# Fitting a helical minibinder to YbiI

How can a binder cover exposed hydrophobic side chains while accommodating the charges around them? This site on YbiI, an uncharacterized protein from Escherichia coli, mixes isoleucines and alanines with acidic residues and arginines. A 73-residue minibinder meets it with two helices. All structures and outcomes here are computed predictions, untested by experiment.

Target sequence: MASGWANDDAVNEQINSTIEDAIARARGEIPRGESLDECEECGAPIPQARREAIPGVRLCIHCQQEKDLQKPAYTGYNRRGSKDSQLR

Starting binder: SDSEIIREIMKKILIELIKMAWYNIRTSIEMIDELKEEGASKKNRRMILMLKLMVKHNTITLSIGERMLDQLQ

Predicted starting complex, target first:
Amino acid sequence: MASGWANDDAVNEQINSTIEDAIARARGEIPRGESLDECEECGAPIPQARREAIPGVRLCIHCQQEKDLQKPAYTGYNRRGSKDSQLR
Amino acid sequence: SDSEIIREIMKKILIELIKMAWYNIRTSIEMIDELKEEGASKKNRRMILMLKLMVKHNTITLSIGERMLDQLQ
């Protein structure tokens, strides 16, 4: 049964990015070249496991998460939590 | 110790999952671009939509995998 109780906006933005936002994000983040030893934003070392998993990685996980939060789809945190009634 | 061995096995598995997610994303985007260059047909538009959904799915997998790998460091 669909209730008026909507999904969480934070979950919505992380999972429910528009398809076009997901494509634009992926294009800008396709790694190329060799992984950096240090984050290009903050200079922190990038752990070896992360450099191995993502050939061409340029950001530590913290800076990557900060960049992800600044995407336009995420900045749509409108006053809500409950707009989607498709949970049935 | 056994717990350290299990942690290293899990790291290896996560590394491979992240690699696969990126491979799927990269190849899907390349196919999208090729289909767009062929022109806009109904078949190409449906294929592009399917590939875009695959990019979205693998992007979510990648994000989760990256966070899990970081927790094991």

Each trial mutates the incumbent, the best binder so far. Residues belong to the binder unless marked as the target's.

## Trial 1: K19N/L69N/Q73I

Is the K19N/L69N/Q73I variant a poorer binder than the starting design?

Result: Yes, it is predicted to be far poorer. Beforehand, K19 lies against target E52 and A53, L69 against target A49, and Q73 against target P47. The variant cannot be placed reliably. Short, polar asparagines may cover this patch badly, but no single mutation can be blamed.

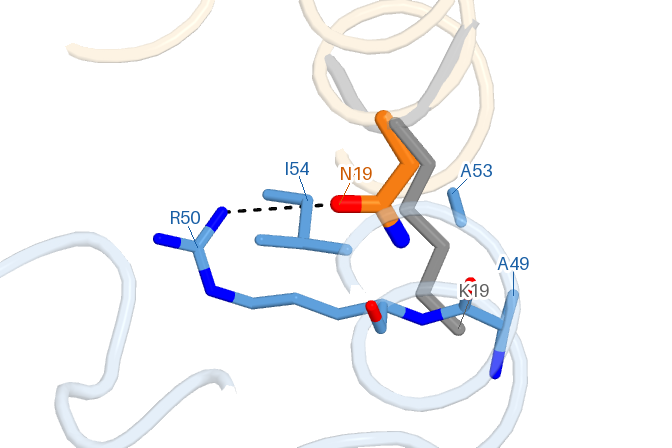
K19N with target A49, R50, A53 and I54, the old side chain gray, the new one orange and target residues blue. The close-ups each come from a single predicted structure, whose polar contacts are dashed; only those that persist from model to model count as bonds in the text.

## Trial 2: D33E/T59E

Does D33E/T59E retain, exceed or fall short of the incumbent's binding?

Result: Predicted binding falls far short. D33 forms a salt bridge with target R27, while T59 grazes target R25. No dependable complex emerges for the variant, so whether the longer acid or the added charge does the harm is unclear.

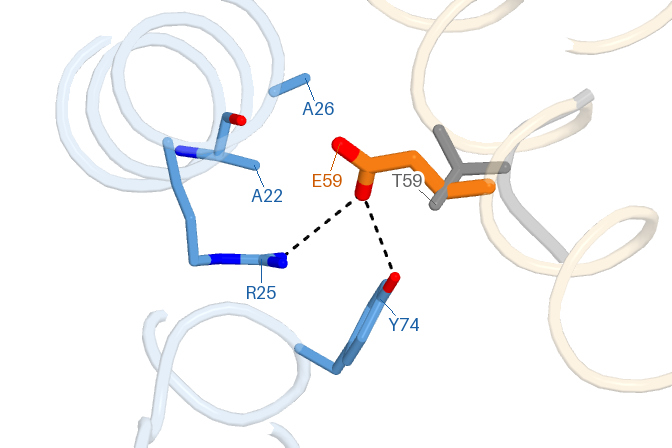
T59E with target A22, R25, A26 and Y74.

## Trial 3: I15V

Is it true, as a colleague thinks, that I15V binds more poorly?

Result: Yes, the prediction agrees. On helix 1, I15 rests on target A49, E52 and A53; with valine, the binder's placement is uncertain. One carbon smaller, valine may fill this spot less well.

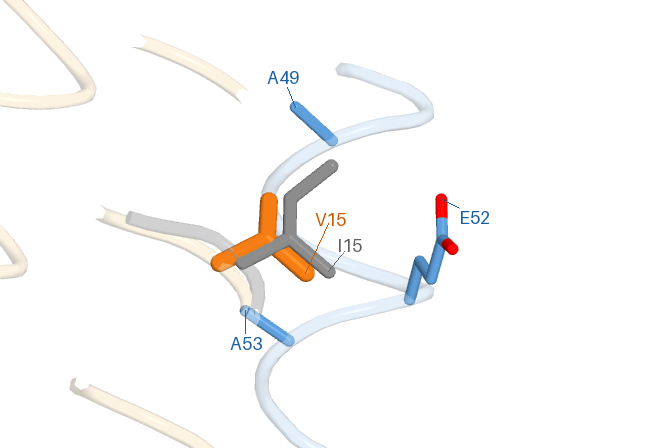
I15V with target A49, E52 and A53.

## Trial 4: S63Q

Might S63Q make this a weaker binder?

Result: Not weaker; it is predicted to be stronger, and becomes the incumbent. On helix 2, S63 has no lasting partner, whereas Q63 leans on target D68 and hydrogen-bonds to it. The longer amide apparently supplies the reach, although E66 also ends up near that like-charged target residue.

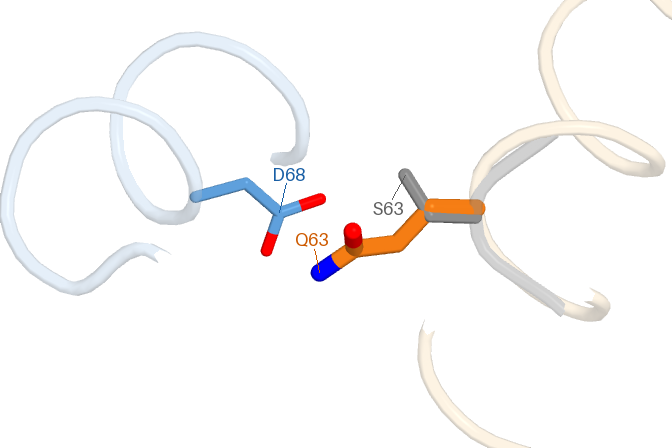
S63Q with target D68.

## Trial 5: I15M/D33Y

What does I15M/D33Y do to the interaction?

Result: It greatly loosens the modelled interaction, leaving no trustworthy arrangement. Tyrosine cannot keep D33's salt bridge to target R27, and flexible methionine may fit target A49, E52 and A53 less well than branched isoleucine.

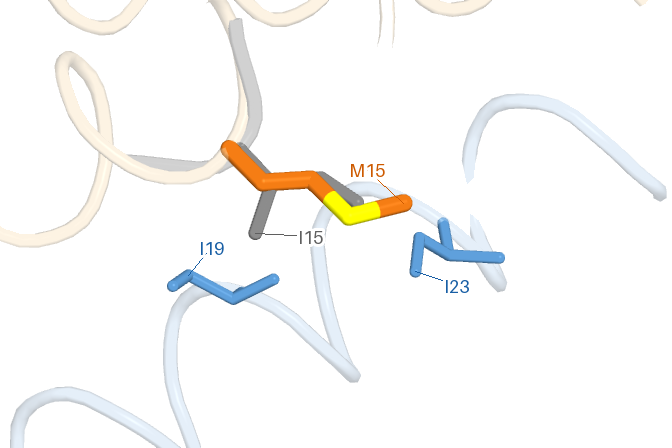
I15M with target I19 and I23.

## Trial 6: W22I/I29L/Q63S

Will W22I/I29L/Q63S let the binder engage more strongly?

Result: No, about as strongly in the prediction, so the incumbent stays. W22 spans target E29, I30, P31 and I54, while I22 reaches only the last. S63 trades the hydrogen bond to target D68 for contact with target R79. Gains may offset these losses: L29 adds target I23, I25 and R26 meet target I30, and R26 hydrogen-bonds to the backbone of target P31.

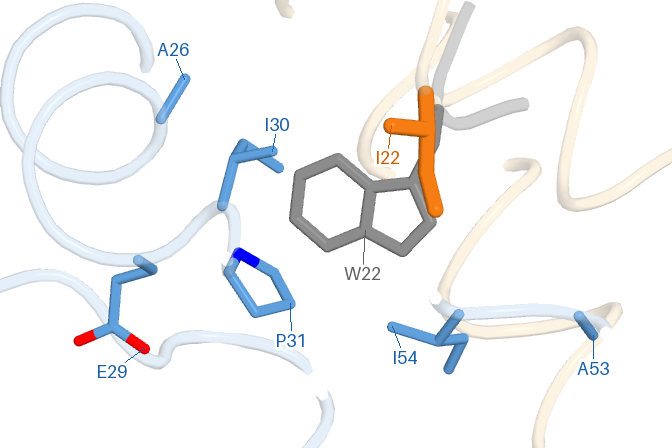
W22I with target E29, I30, P31 and I54.

## Trial 7: I18K/D33Y/K36R

Is I18K/D33Y/K36R a poorer binder than the incumbent?

Result: Yes, it is computed to be much poorer, with no clear docking position. Lysine puts a charge where I18 covers target A53 and I54, and tyrosine again removes the acid paired with target R27. Either could be costly; K36 has no stable contact to lose.

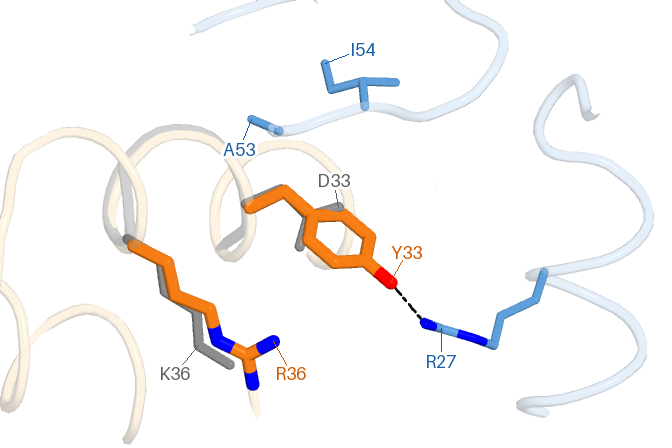
D33Y and K36R with target R27, A53 and I54.

## Trial 8: Y23H/L62R/D70H

Does Y23H/L62R/D70H match, exceed or fall short of the incumbent?

Result: It far exceeds it in predicted binding, and all three mutations carry forward. L62 makes no consistent contact, but R62 forms salt bridges from helix 2 to target E29 and D68. H70 sits on target I61 as D70 does, position 23 still lacks a steady partner, and R26 gains contact with target I30. The long, positive arginine is the likeliest contributor, though it is not tested alone.

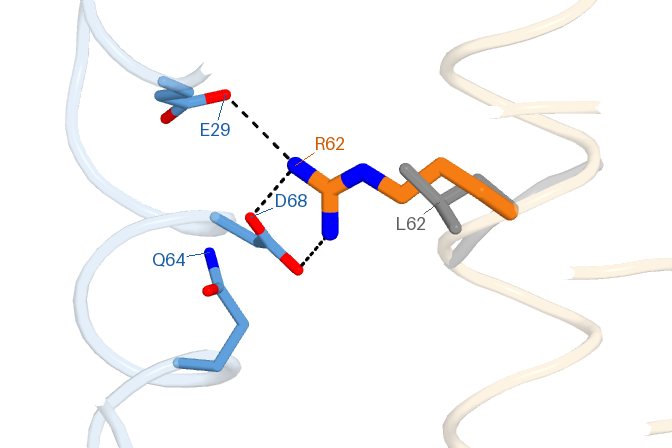
L62R with target E29, Q64 and D68.

## Trial 9: K11M/W22F/I29L

A colleague expects K11M/W22F/I29L to bind more poorly. Is that so?

Result: No, predicted binding is comparable, and the incumbent stands. F22 keeps target P31 and I54 but gives up target E29 and I30, and R26 also loses the latter. L29 adds target I23, perhaps compensating, while M11 only brushes target A49.

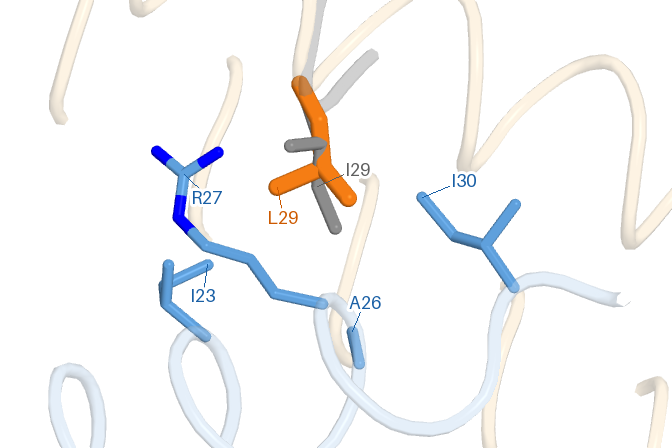
I29L with target I23, A26, R27 and I30.

## Trial 10: I25P

Could I25P make the binder weaker?

Result: Yes, far weaker by prediction, with no well-defined complex. I25 only skims target A26 and I30, so lost contact explains little. Proline lacks the backbone NH needed for helical hydrogen bonding and probably disrupts helix 1.

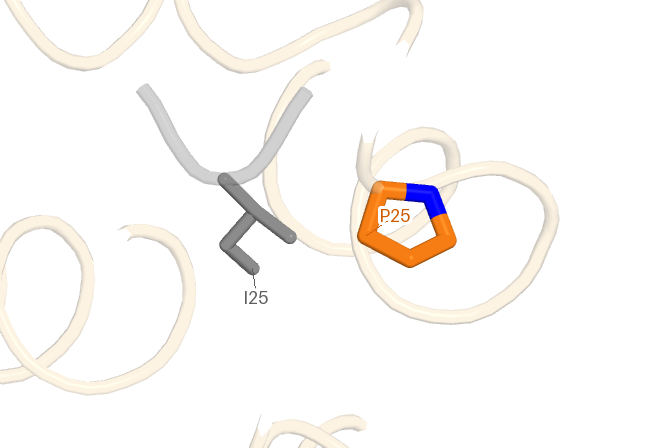
I25P on the binder.

## Trial 11: I29L/K56I

How does I29L/K56I affect the interaction?

Result: It slightly tightens the modelled interaction, giving a new incumbent. L29 keeps the same partners, target A26, R27 and I30. On helix 2, I56 settles onto target I19 and A22, where lysine has no steady hold, and I25 now rests on target I30. Added hydrophobic coverage plausibly helps, though the two mutations are not separated.

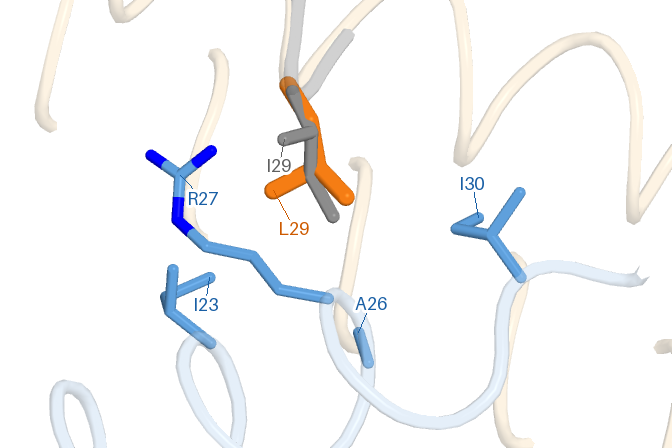
I29L with target I23, A26, R27 and I30.

## Trial 12: W22F/R45K

Will W22F/R45K make the binder grip more strongly?

Result: No, expected binding is about the same, and neither mutation is kept. The smaller ring again loses target E29 and I30, and R26 loses its hydrogen bond. Contacts from R67 to target Q65 and Q73 to target P47 may compensate. Neither side chain at 45 steadily touches the target.

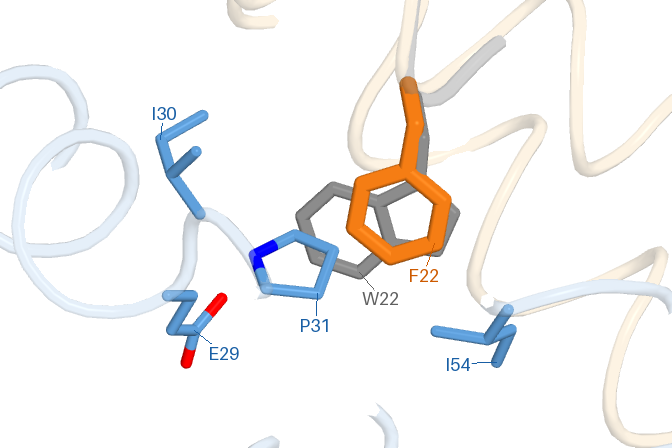
W22F with target E29, I30, P31 and I54.

## Trial 13: L29I/Q63Y/R67M

Is L29I/Q63Y/R67M a poorer binder than the incumbent?

Result: Yes, it is predicted to be poorer. Positions 29 and 25 both lose target I30, and K19 loses target E52. Y63 still meets target D68, and position 67 remains peripheral. The losses along helix 1 may outweigh new contacts elsewhere, including those with target L87 and R88.

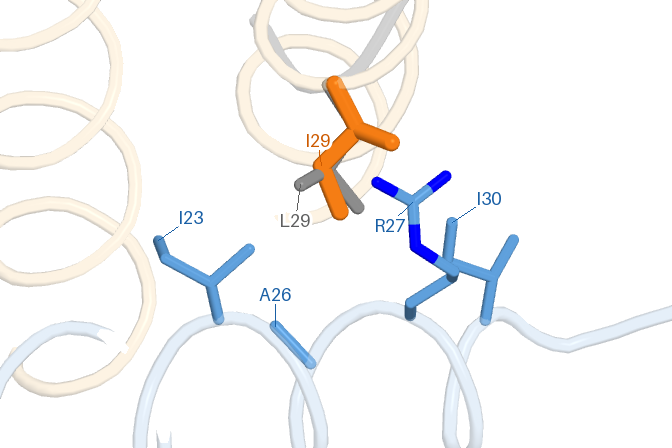
L29I with target I23, A26, R27 and I30.

## Trial 14: W22R/R26K/K36E

Does W22R/R26K/K36E retain, exceed or fall short of the incumbent's binding?

Result: Computed binding falls short. R22 keeps only target I54, and K26 loses both target I30 and the hydrogen bond to target P31. E36 removes a positive charge near target R27 but hardly touches it, apparently too little compensation.

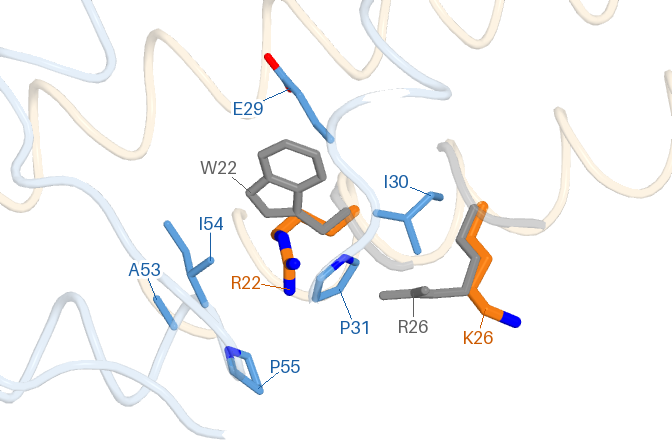
W22R and R26K with target E29, I30, P31 and I54.

## The final design

The best design is that of trial 11, carrying Y23H/I29L/K56I/L62R/S63Q/D70H. It is predicted to bind far better than the start, with a confidently modelled interface.

Final binder: SDSEIIREIMKKILIELIKMAWHNIRTSLEMIDELKEEGASKKNRRMILMLKLMVIHNTITRQIGERMLHQLQ

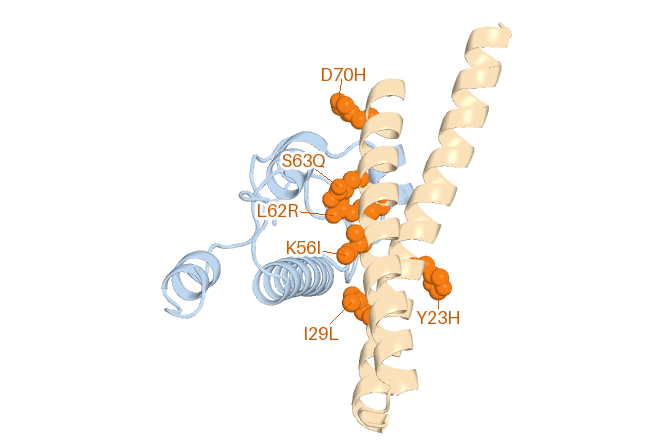
The final complex, target pale blue and binder pale orange, with side chains that differ from the start as orange spheres.

## What does this target want from a binder?

The predictions favor hydrophobic coverage along helix 1: isoleucines at 15 and 18 around target A53, and an aliphatic residue at 29 over target A26 and I30. Tryptophan at 22 reaches widely, though variants with phenylalanine or isoleucine there fare comparably. On helix 2, V55, I56 and L69 cover target I23, I19 and A49, respectively.

Around this they favor complementary charges: D33 with target R27, K52 with target E20, E66 with target R50, and R62 with target E29 and D68. Glutamine at 63 also reaches target D68.

They argue against valine at 15 and proline at 25. Less certainly, because these mutations come in combinations, they discourage replacing D33 or putting positive charge at 18 or 22.